# A minibinder for Clostridium phosphate acyltransferase, edit by edit

The target is a phosphate acyltransferase from Clostridium; the stretch modelled here may be a single domain of it. The binder is a 66-residue minibinder.

Target sequence: MDLMKSLWEKAKSDKKKIVLAEGEEERNIEGCSKILKNELAHMILIGNKEKINETAKKLNVSIDRAEIIDPQTSEKVSTNTKEFYELRKHKGVTMEKAEQIVKDPIYFATMMVKMKDADGLVSG

Starting design: QSLLAEAIIILAAILSTIAEDFPDGKFKLILRDEKTGEEVVVNVKFKGKKVYANYNGDDPFDFLDD

Backbone model:
Amino acid sequence: MDLMKSLWEKAKSDKKKIVLAEGEEERNIEGCSKILKNELAHMILIGNKEKINETAKKLNVSIDRAEIIDPQTSEKVSTNTKEFYELRKHKGVTMEKAEQIVKDPIYFATMMVKMKDADGLVSG
Amino acid sequence: QSLLAEAIIILAAILSTIAEDFPDGKFKLILRDEKTGEEVVVNVKFKGKKVYANYNGDDPFDFLDD
């Protein structure tokens, strides 16, 4: 059996949730559209929704099926902050600092995977 | 130019389908665009049956081990 073909078909039949930390980046938006077209994963883009949609339109690609989460305003900020604080408080991180840190797109996306809101992360 | 983001996303999706079978650990993969010769190093971390991939040279995931 061709291992790569088998893995490809498994990904299509049991789609995982993949979060892209730099969801506003053109290359990620293009890649996202291709993953969605091939039905290889559920896609989550971290970033400003209006900017992401404007960029997708400029690139002439579809991301209609992607979830877009703004790390500055998401309801997940509070749960990500609390968990990050618990993880890092022994290093002197305060709750206030933890909130600042998890609003960073890479940290936000990483915490989403840790909190089981996604299955995998790509950051650049 | 070379479009490596699609390949890295595919890699993450595929690895996530098999992550249940892997112990926690880290490794590097080198992806090469055959047409341009461009290479990128992808840092991959398996932790708690989840996949964390970073392709920009930095490894921001060490805090997960605390």

Every structure and every outcome below was computed by a structure prediction model; nothing was measured at the bench.

The starting design was modelled with three elements against the target. Helix 1 of the binder laid a mostly nonpolar face (I8, I9, I10, I14) over target W8, L20, I35 and V122, with E6 forming a salt bridge to target K34. Strand 3 ran beside the target strand that ends in G120, L121, V122 and S123: V51, A53 and Y55 paired with it backbone to backbone, while K50 formed a salt bridge with target D119. Helix 2 placed F61, F63 and L64 against target helices, with F63 among F84, L87, R88, Y107, T110 and M111. Next to it, D66 formed a salt bridge with target R88.

Each variant below carried its edits on the best design so far, called the reference.

## 1. E6→L, T17→K, D66→N

This variant was predicted to bind more weakly than the starting design, so the reference did not change. On helix 1, E6 had paired its charge with target K34; L6 kept contact with K34, added I35 and lost the salt bridge. T17, near the end of the same helix, had rested on target K10 and A11, and K17 instead sat among K10, D14 and K16. At the C-terminus, D66 gave up its salt bridge with R88, leaving N66 with only faint contacts. A likely factor is charge: two favorable pairings went, and a new lysine arrived beside two target lysines. The three effects cannot be separated.

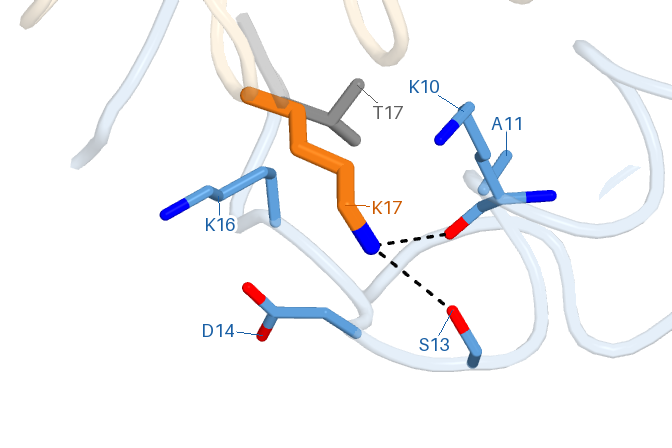
Close-up of T17→K near target K10, A11, S13, D14 and K16, with the old side chain gray, the new one orange and the target's residues blue. Throughout, dashed lines are the polar contacts of just the one model drawn; the discussion ignores those that don't recur across predictions.

## 2. S16→A, G48→D, D66→N

The calculation favored this variant over the reference, and all three edits were carried forward. A16, on helix 1, still lay against target K16, as S16 had. Position 48 is in a loop that had no steady contact with the target before or after. N66 again lost the salt bridge with R88 and only grazed L87, R88 and H90. The contacts do not explain the gain, since the one clear change at the interface was a loss. They do suggest that the D66 salt bridge was not essential in the model.

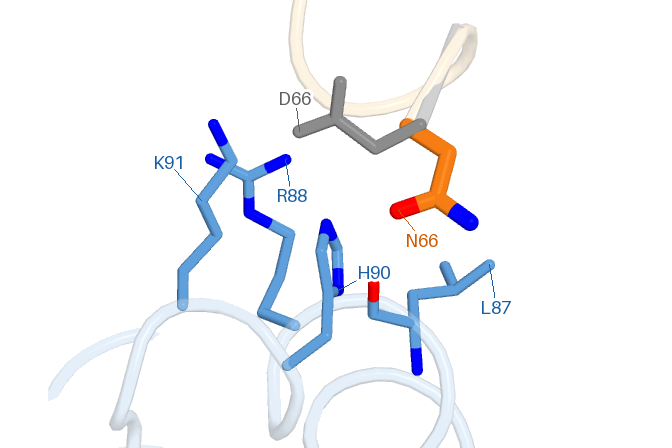
Close-up of D66→N near target L87, R88, H90 and K91.

## 3. A5→Q, I18→D, V51→Y

By the model, this variant was much less likely to bind than the reference, which stayed in place. On helix 1, Q5 left target R27 for K34, and D18 lost the light touch that I18 had on L7 and K10. In strand 3, Y51 kept the backbone pairing with D119 and L121 and added contact with I18 and G120. The binder shifted in its modelled pose, and E6 lost its salt bridge with K34. Putting a charge at 18, beside nonpolar L7, may have contributed, but the shift blurs any single cause.

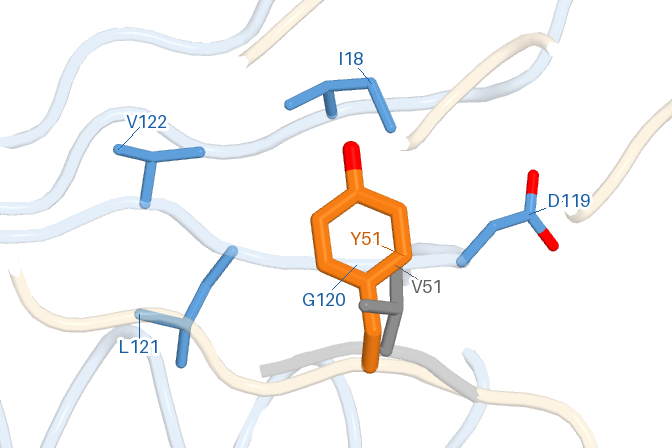
Close-up of V51→Y near target I18, D119, G120, L121 and V122.

## 4. A12→V, A16→Y, K50→H

This variant was expected to reduce affinity severely, and none of its edits was kept. On helix 1, V12 met target V122 more firmly than A12 had, and Y16 reached K16, I18 and D119, with a side-chain hydrogen bond to the D119 backbone. In strand 3, H50 replaced the K50 salt bridge to D119 with a hydrogen bond to that residue's backbone. Nearby, V51 lost its backbone pairing with D119. New contacts therefore did not rescue the variant; the bulk added on helix 1 and the lost charge pair may both have disturbed the fit beside the strand.

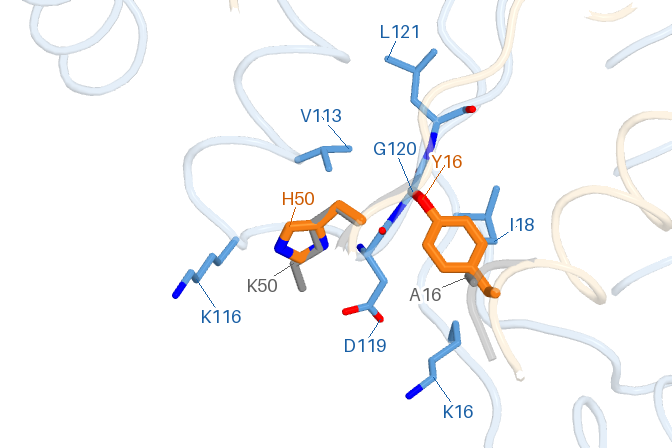
Close-up of A16→Y and K50→H near target K16, I18, V113, K116, D119, G120 and L121.

## 5. S2→L, A12→E, K50→R

The calculation disfavored this variant, and the reference carried on unchanged. L2, near the N-terminus, touched target R27 as lightly as S2 had. E12 gained a good deal on paper: contact with I18, G120, L121 and V122, plus a side-chain hydrogen bond to the L121 backbone. In strand 3, R50 kept the positive charge of K50 but lost D119 and sat near target K116. V51 again lost its pairing with D119. Repulsion between R50 and K116 is a plausible part of the loss, though A12→E came along with it.

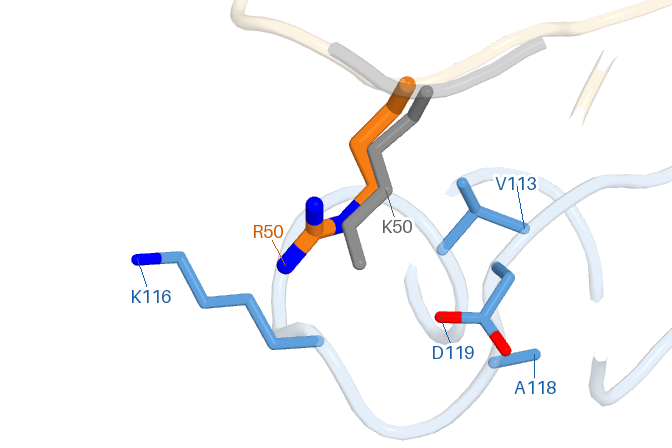
Close-up of K50→R near target V113, K116, A118 and D119.

## 6. A16→E, K50→P, Y55→F

This variant was predicted to bind far more weakly than the reference and was set aside. E16 moved from target K16 to K10, and its negative charge lay close to that of D14. P50 touched V113 but had no charge to offer D119. F55, in the loop after strand 3, held its backbone pairing with S123 and its contacts with V122 and G124. The whole pose shifted, and A5 and E6 lost their places on R27 and K34. The missing positive charge at 50 probably hurt, but three edits and a moved binder leave the blame shared.

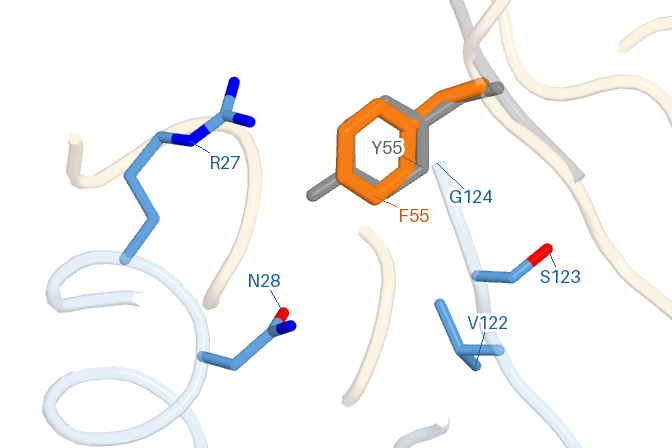
Close-up of Y55→F near target R27, N28, V122, S123 and G124.

## 7. Q1→N, I9→T, L64→H

For this variant the model expected a large drop in affinity, so the reference held. N1 lost a faint contact with target R27. I9, on helix 1, had filled a nonpolar spot against L20, G31, I35 and M43; T9 touched only I35. L64, on helix 2, had covered T110 and K114, and H64 made no steady contact at all. Two greasy side chains had given way to more polar ones with less contact, which fits the outcome, though the variant does not show which mattered more.

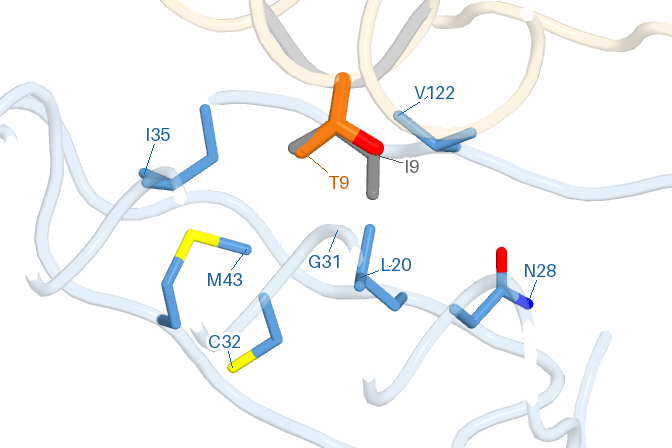
Close-up of I9→T near target L20, N28, G31, C32, I35, M43 and V122.

## 8. E6→D, I18→L, A53→L

The model rated this variant about level with the reference, which was retained. D6 preserved the charge and the salt bridge with target K34. L18 touched L7 and K10 more firmly than I18 had. In strand 3, L53 kept the backbone pairing with L121 and S123, and Y55 gained a hydrogen bond to R27, while I9 lost M43. Every swap kept the character of the side chain, acidic or nonpolar, which may be why so little changed.

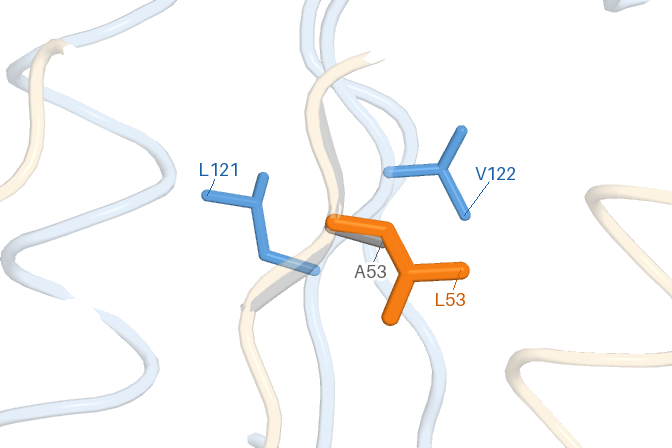
Close-up of A53→L near target L121 and V122.

## 9. Q1→W, A5→E, T17→W

This variant was less likely to bind than the reference, by the model, and its edits were dropped. W1 made firmer contact with target R27 than Q1 had, and E5 stayed against the same arginine with an opposite charge. At the far end of helix 1, W17 kept K10, lost A11 and gained K16. The contacts do not explain the loss: on paper they held steady or grew.

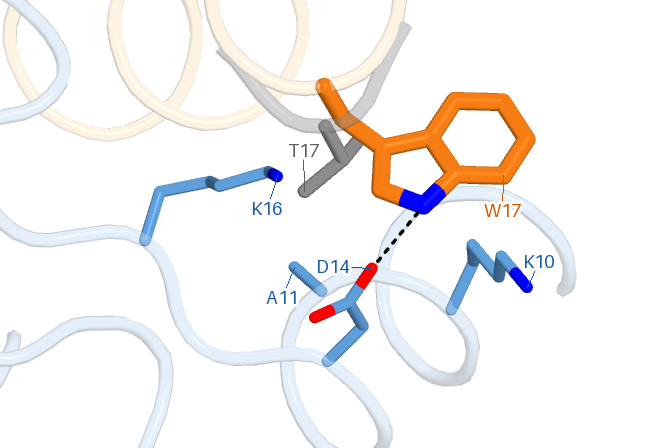
Close-up of T17→W near target K10, A11, D14 and K16.

## 10. A53→Y, Y55→L, F63→E

The calculation strongly disfavored this variant, and the reference stayed. The model could not place the altered binder on the target with confidence, so there are no new contacts to compare. In the reference, A53 and Y55 paired with the target strand, and Y55 also covered V122, S123 and G124. F63 sat on helix 2 against F84, R88, Y107, T110 and M111. A negative charge among those largely nonpolar and aromatic neighbors is a likely problem, but the other two edits could equally have contributed.

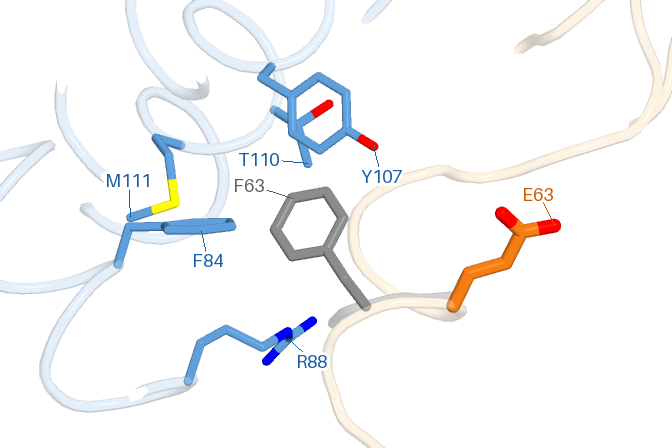
Close-up of F63→E near target F84, R88, Y107, T110 and M111.

## 11. A12→Q, F63→E, N66→W

Once more the predicted binding was far weaker than the reference's, and nothing was carried over. Q12 gained contact with target I18, L121 and V122 and a side-chain hydrogen bond to the L121 backbone. This time E63 could be placed: it formed hydrogen bonds with R88 and Y107, but the broad contact of F63 was gone. W66 swung onto T110, and L64 lost K114. The new hydrogen bonds probably did not repay the loss of a large aromatic side chain, although N66→W may have added to the damage.

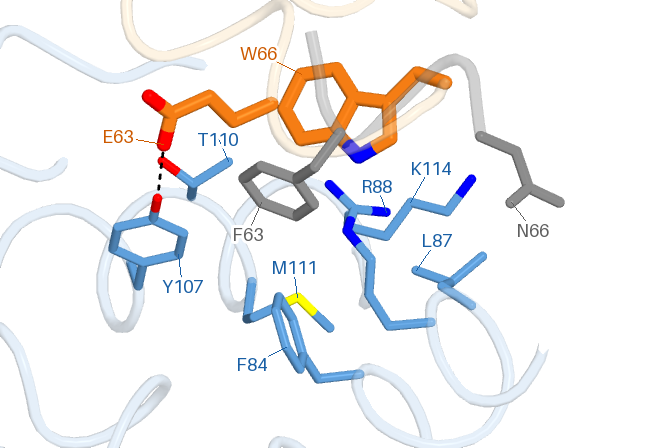
Close-up of F63→E and N66→W near target F84, L87, R88, Y107, T110, M111 and K114.

## 12. A12→L, A53→V, L64→D

This variant was expected to hurt binding badly, and the reference remained. L12 pressed on target I18, L121 and V122 where A12 had only brushed the site, and V53 kept the full backbone pairing of strand 3. On helix 2, D64 lost T110 and K114 and merely grazed R88. Y52 also came away from T110. Trading a nonpolar side chain for a charged one at 64 is the likeliest weakness, with the larger residue at 12 not excluded.

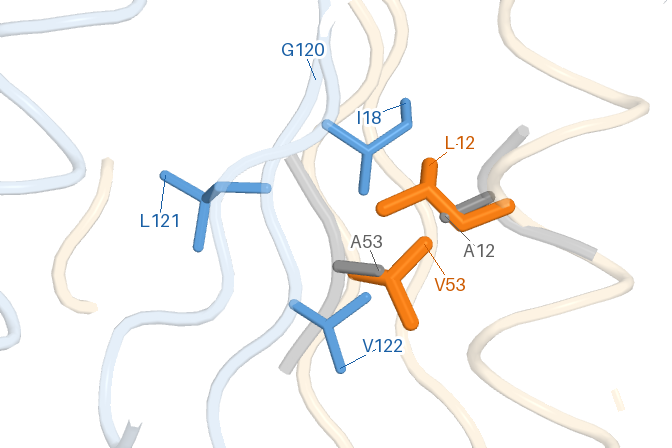
Close-up of A53→V and A12→L near target I18, G120, L121 and V122.

## 13. E6→D, I8→L, F63→W

Predicted affinity was essentially unchanged here, and the reference was kept. D6 held the salt bridge with target K34, and L8 met V122 just as I8 had. On helix 2, W63 covered the same five residues as F63 (F84, R88, Y107, T110 and M111) and added a backbone hydrogen bond to R88. L64 lost K114. Tryptophan is also large and aromatic, which probably explains why it could stand in for phenylalanine.

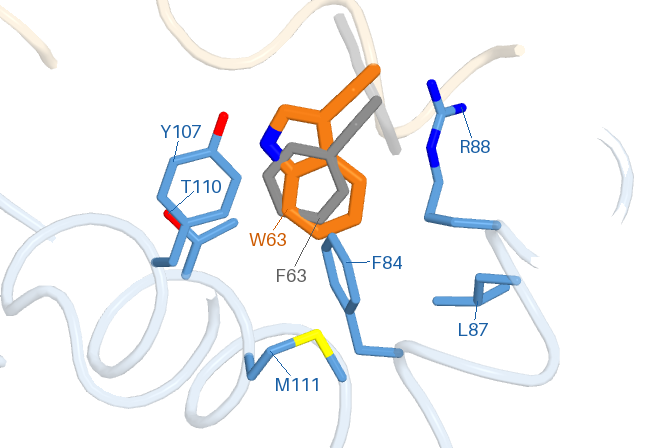
Close-up of F63→W near target F84, L87, R88, Y107, T110 and M111.

## 14. E6→K, I9→A, A53→I

The calculation saw no real difference between this variant and the reference, which continued. K6 left target K34 and settled by E30, an opposite charge. A9 kept G31 and I35 but gave up L20 and M43. I53 preserved the strand pairing and added contact with V122. The nonpolar contact lost at 9 may have been offset by that gained at 53, but the edits were not tested apart.

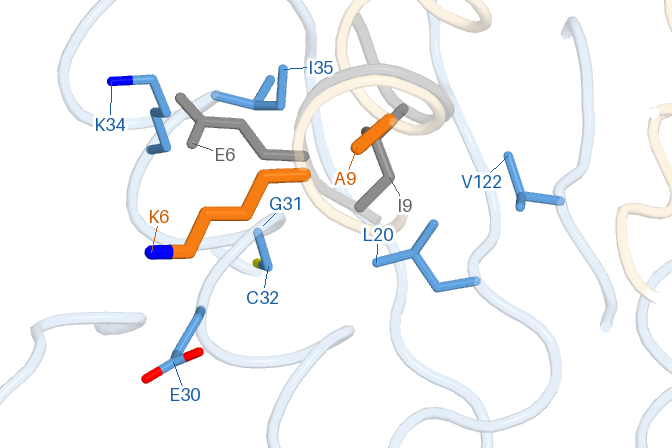
Close-up of I9→A and E6→K near target L20, E30, G31, C32, K34, I35 and V122.

## 15. E6→L, I8→L, A13→P

This variant was predicted to bind more tightly than the reference, and its three edits became part of the new one. L6 gave up the salt bridge with target K34 and lay against E30. L8 stayed on V122. P13, still within helix 1, turned a faint touch into firm contact with I35, L40 and A41. At the N-terminus, Q1 gained hydrogen bonds with R27 and L3 came to rest on it, while I9 lost I35 and M43. Added nonpolar contact at 13 may have helped, but no variant isolates it.

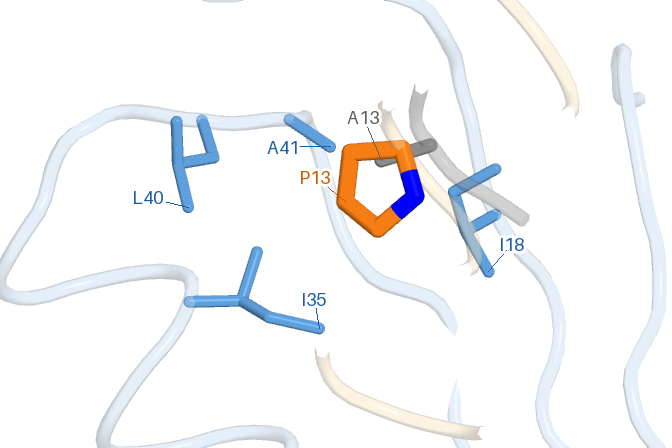
Close-up of A13→P near target I18, I35, L40 and A41.

## 16. L8→P, I10→Q, T17→M

Against the new reference, this variant was predicted to bind much more weakly, and it was rejected. The model found no reliable placement for it, so only the old contacts can be described: L8 on target V122, I10 on K34 and T17 on K10, all from helix 1. Proline lacks the backbone hydrogen that helices use to hold themselves together, so P8 may have weakened the helix. The polar Q10 and longer M17 could also have played a part.

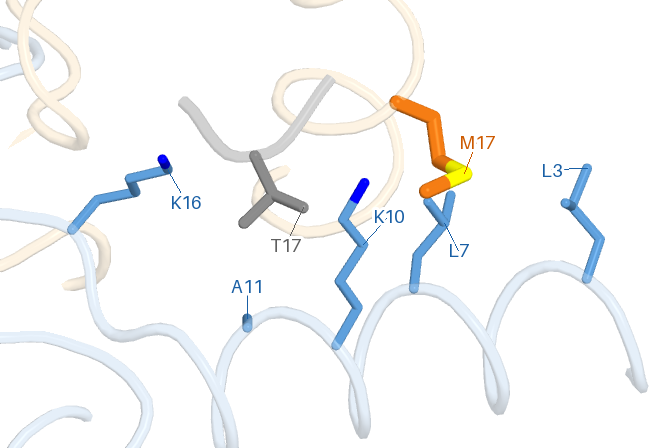
Close-up of T17→M, laid onto the earlier design's pose, near target L3, L7, K10, A11 and K16.

## 17. L3→A, V51→F, N66→Q

The model put this variant on a par with the reference, which did not change. A3 lost target R27, and Q1 lost its hydrogen bonds to the same residue. Q66 lost the hydrogen bond that N66 had made to H90. In strand 3, F51 kept its backbone pairing with D119 and L121 and spread over I18, G120, L121 and V122. That extra nonpolar contact may have balanced the losses at both ends of the binder.

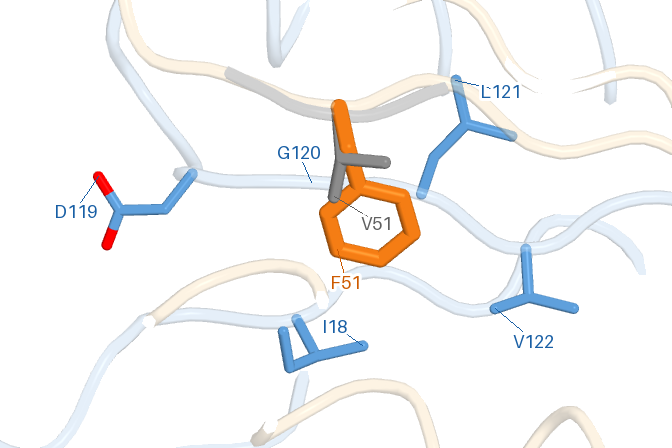
Close-up of V51→F near target I18, D119, G120, L121 and V122.

## 18. Y55→W, F63→L, N66→H

This variant was expected to reduce affinity, so the reference survived intact. W55 kept the backbone pairing with target S123 and contact with G124 but came off V122. L63 held only Y107 out of the six residues F63 had covered. H66 lost the hydrogen bond to H90 and hovered near R88 and K91. Leucine is smaller than phenylalanine and not aromatic, which likely left the helix 2 site underfilled, though the other edits also cost contacts.

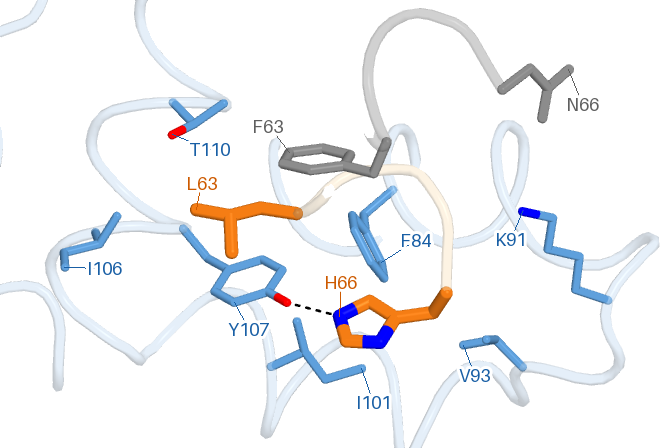
Close-up of F63→L and N66→H, with the old binder laid onto the new pose, near target F84, K91, V93, I101, I106, Y107 and T110.

## 19. L3→H, N54→L, Y55→F

The calculation disfavored this variant too, and the reference stood. H3 lost target R27, and Q1 let go of it as well. At the end of strand 3, N54 had formed hydrogen bonds with S123 and with the backbone of G124; L54 merely rested on S123. F55 kept its backbone pairing with S123 but lost V122. Leucine's side chain cannot hydrogen-bond, so the change at 54 is a reasonable suspect among the three.

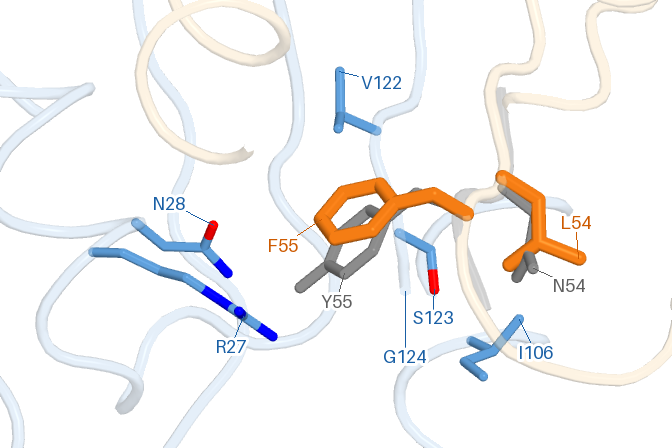
Close-up of Y55→F and N54→L near target R27, N28, I106, V122, S123 and G124.

## The resulting design

The overall best is the variant that introduced E6→L, I8→L and A13→P on top of S16→A, G48→D and D66→N. It was predicted to bind far more tightly than the starting design, and its modelled interface was confident.

Final design: QSLLALALIILAPILATIAEDFPDGKFKLILRDEKTGEEVVVNVKFKDKKVYANYNGDDPFDFLDN

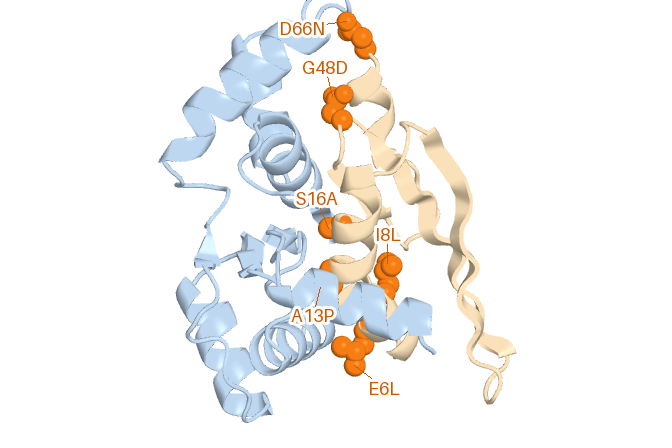
The whole final complex, with the target pale blue, the binder pale orange and the side chains that differ from the start shown as orange spheres.

## What this target wants from a binder

The predictions favor a binder that does three things at once: lays a nonpolar helix over the target's helices, extends its strand, and fills the site around F84, Y107 and M111.

That last site gives the most consistent lesson. Position 63 wants a large aromatic side chain: phenylalanine and tryptophan held up, leucine came with a loss, and glutamate came with a severe loss twice. Beside it, 64 is best left as leucine, since both histidine and aspartate lost its contacts in variants that did badly.

Along the strand, keep the backbone pairing at 51, 53 and 55. Position 51 accepted phenylalanine, and 53 accepted leucine or isoleucine, at no predicted cost. Lysine at 50 suits target D119, and histidine, arginine and proline all appeared in weaker variants. Tyrosine at 55 and asparagine at 54 are the safer choices, although their replacements were never tested alone.

On helix 1, favor nonpolar side chains at 8, 9 and 10, and small ones at 12 and 16, where every larger residue tried accompanied a loss, even when it added contacts. Position 6 is forgiving: its salt bridge with target K34 proved dispensable in the model. Proline was accepted at 13 but came with a collapse of the predicted pose at 8, so its place in the helix seems to matter.

Avoid putting charge into nonpolar contacts or beside a like charge on the target, and do not judge an edit by its new contacts alone. Most edits were tried in groups, so the lessons for single positions remain tentative until each is tested by itself.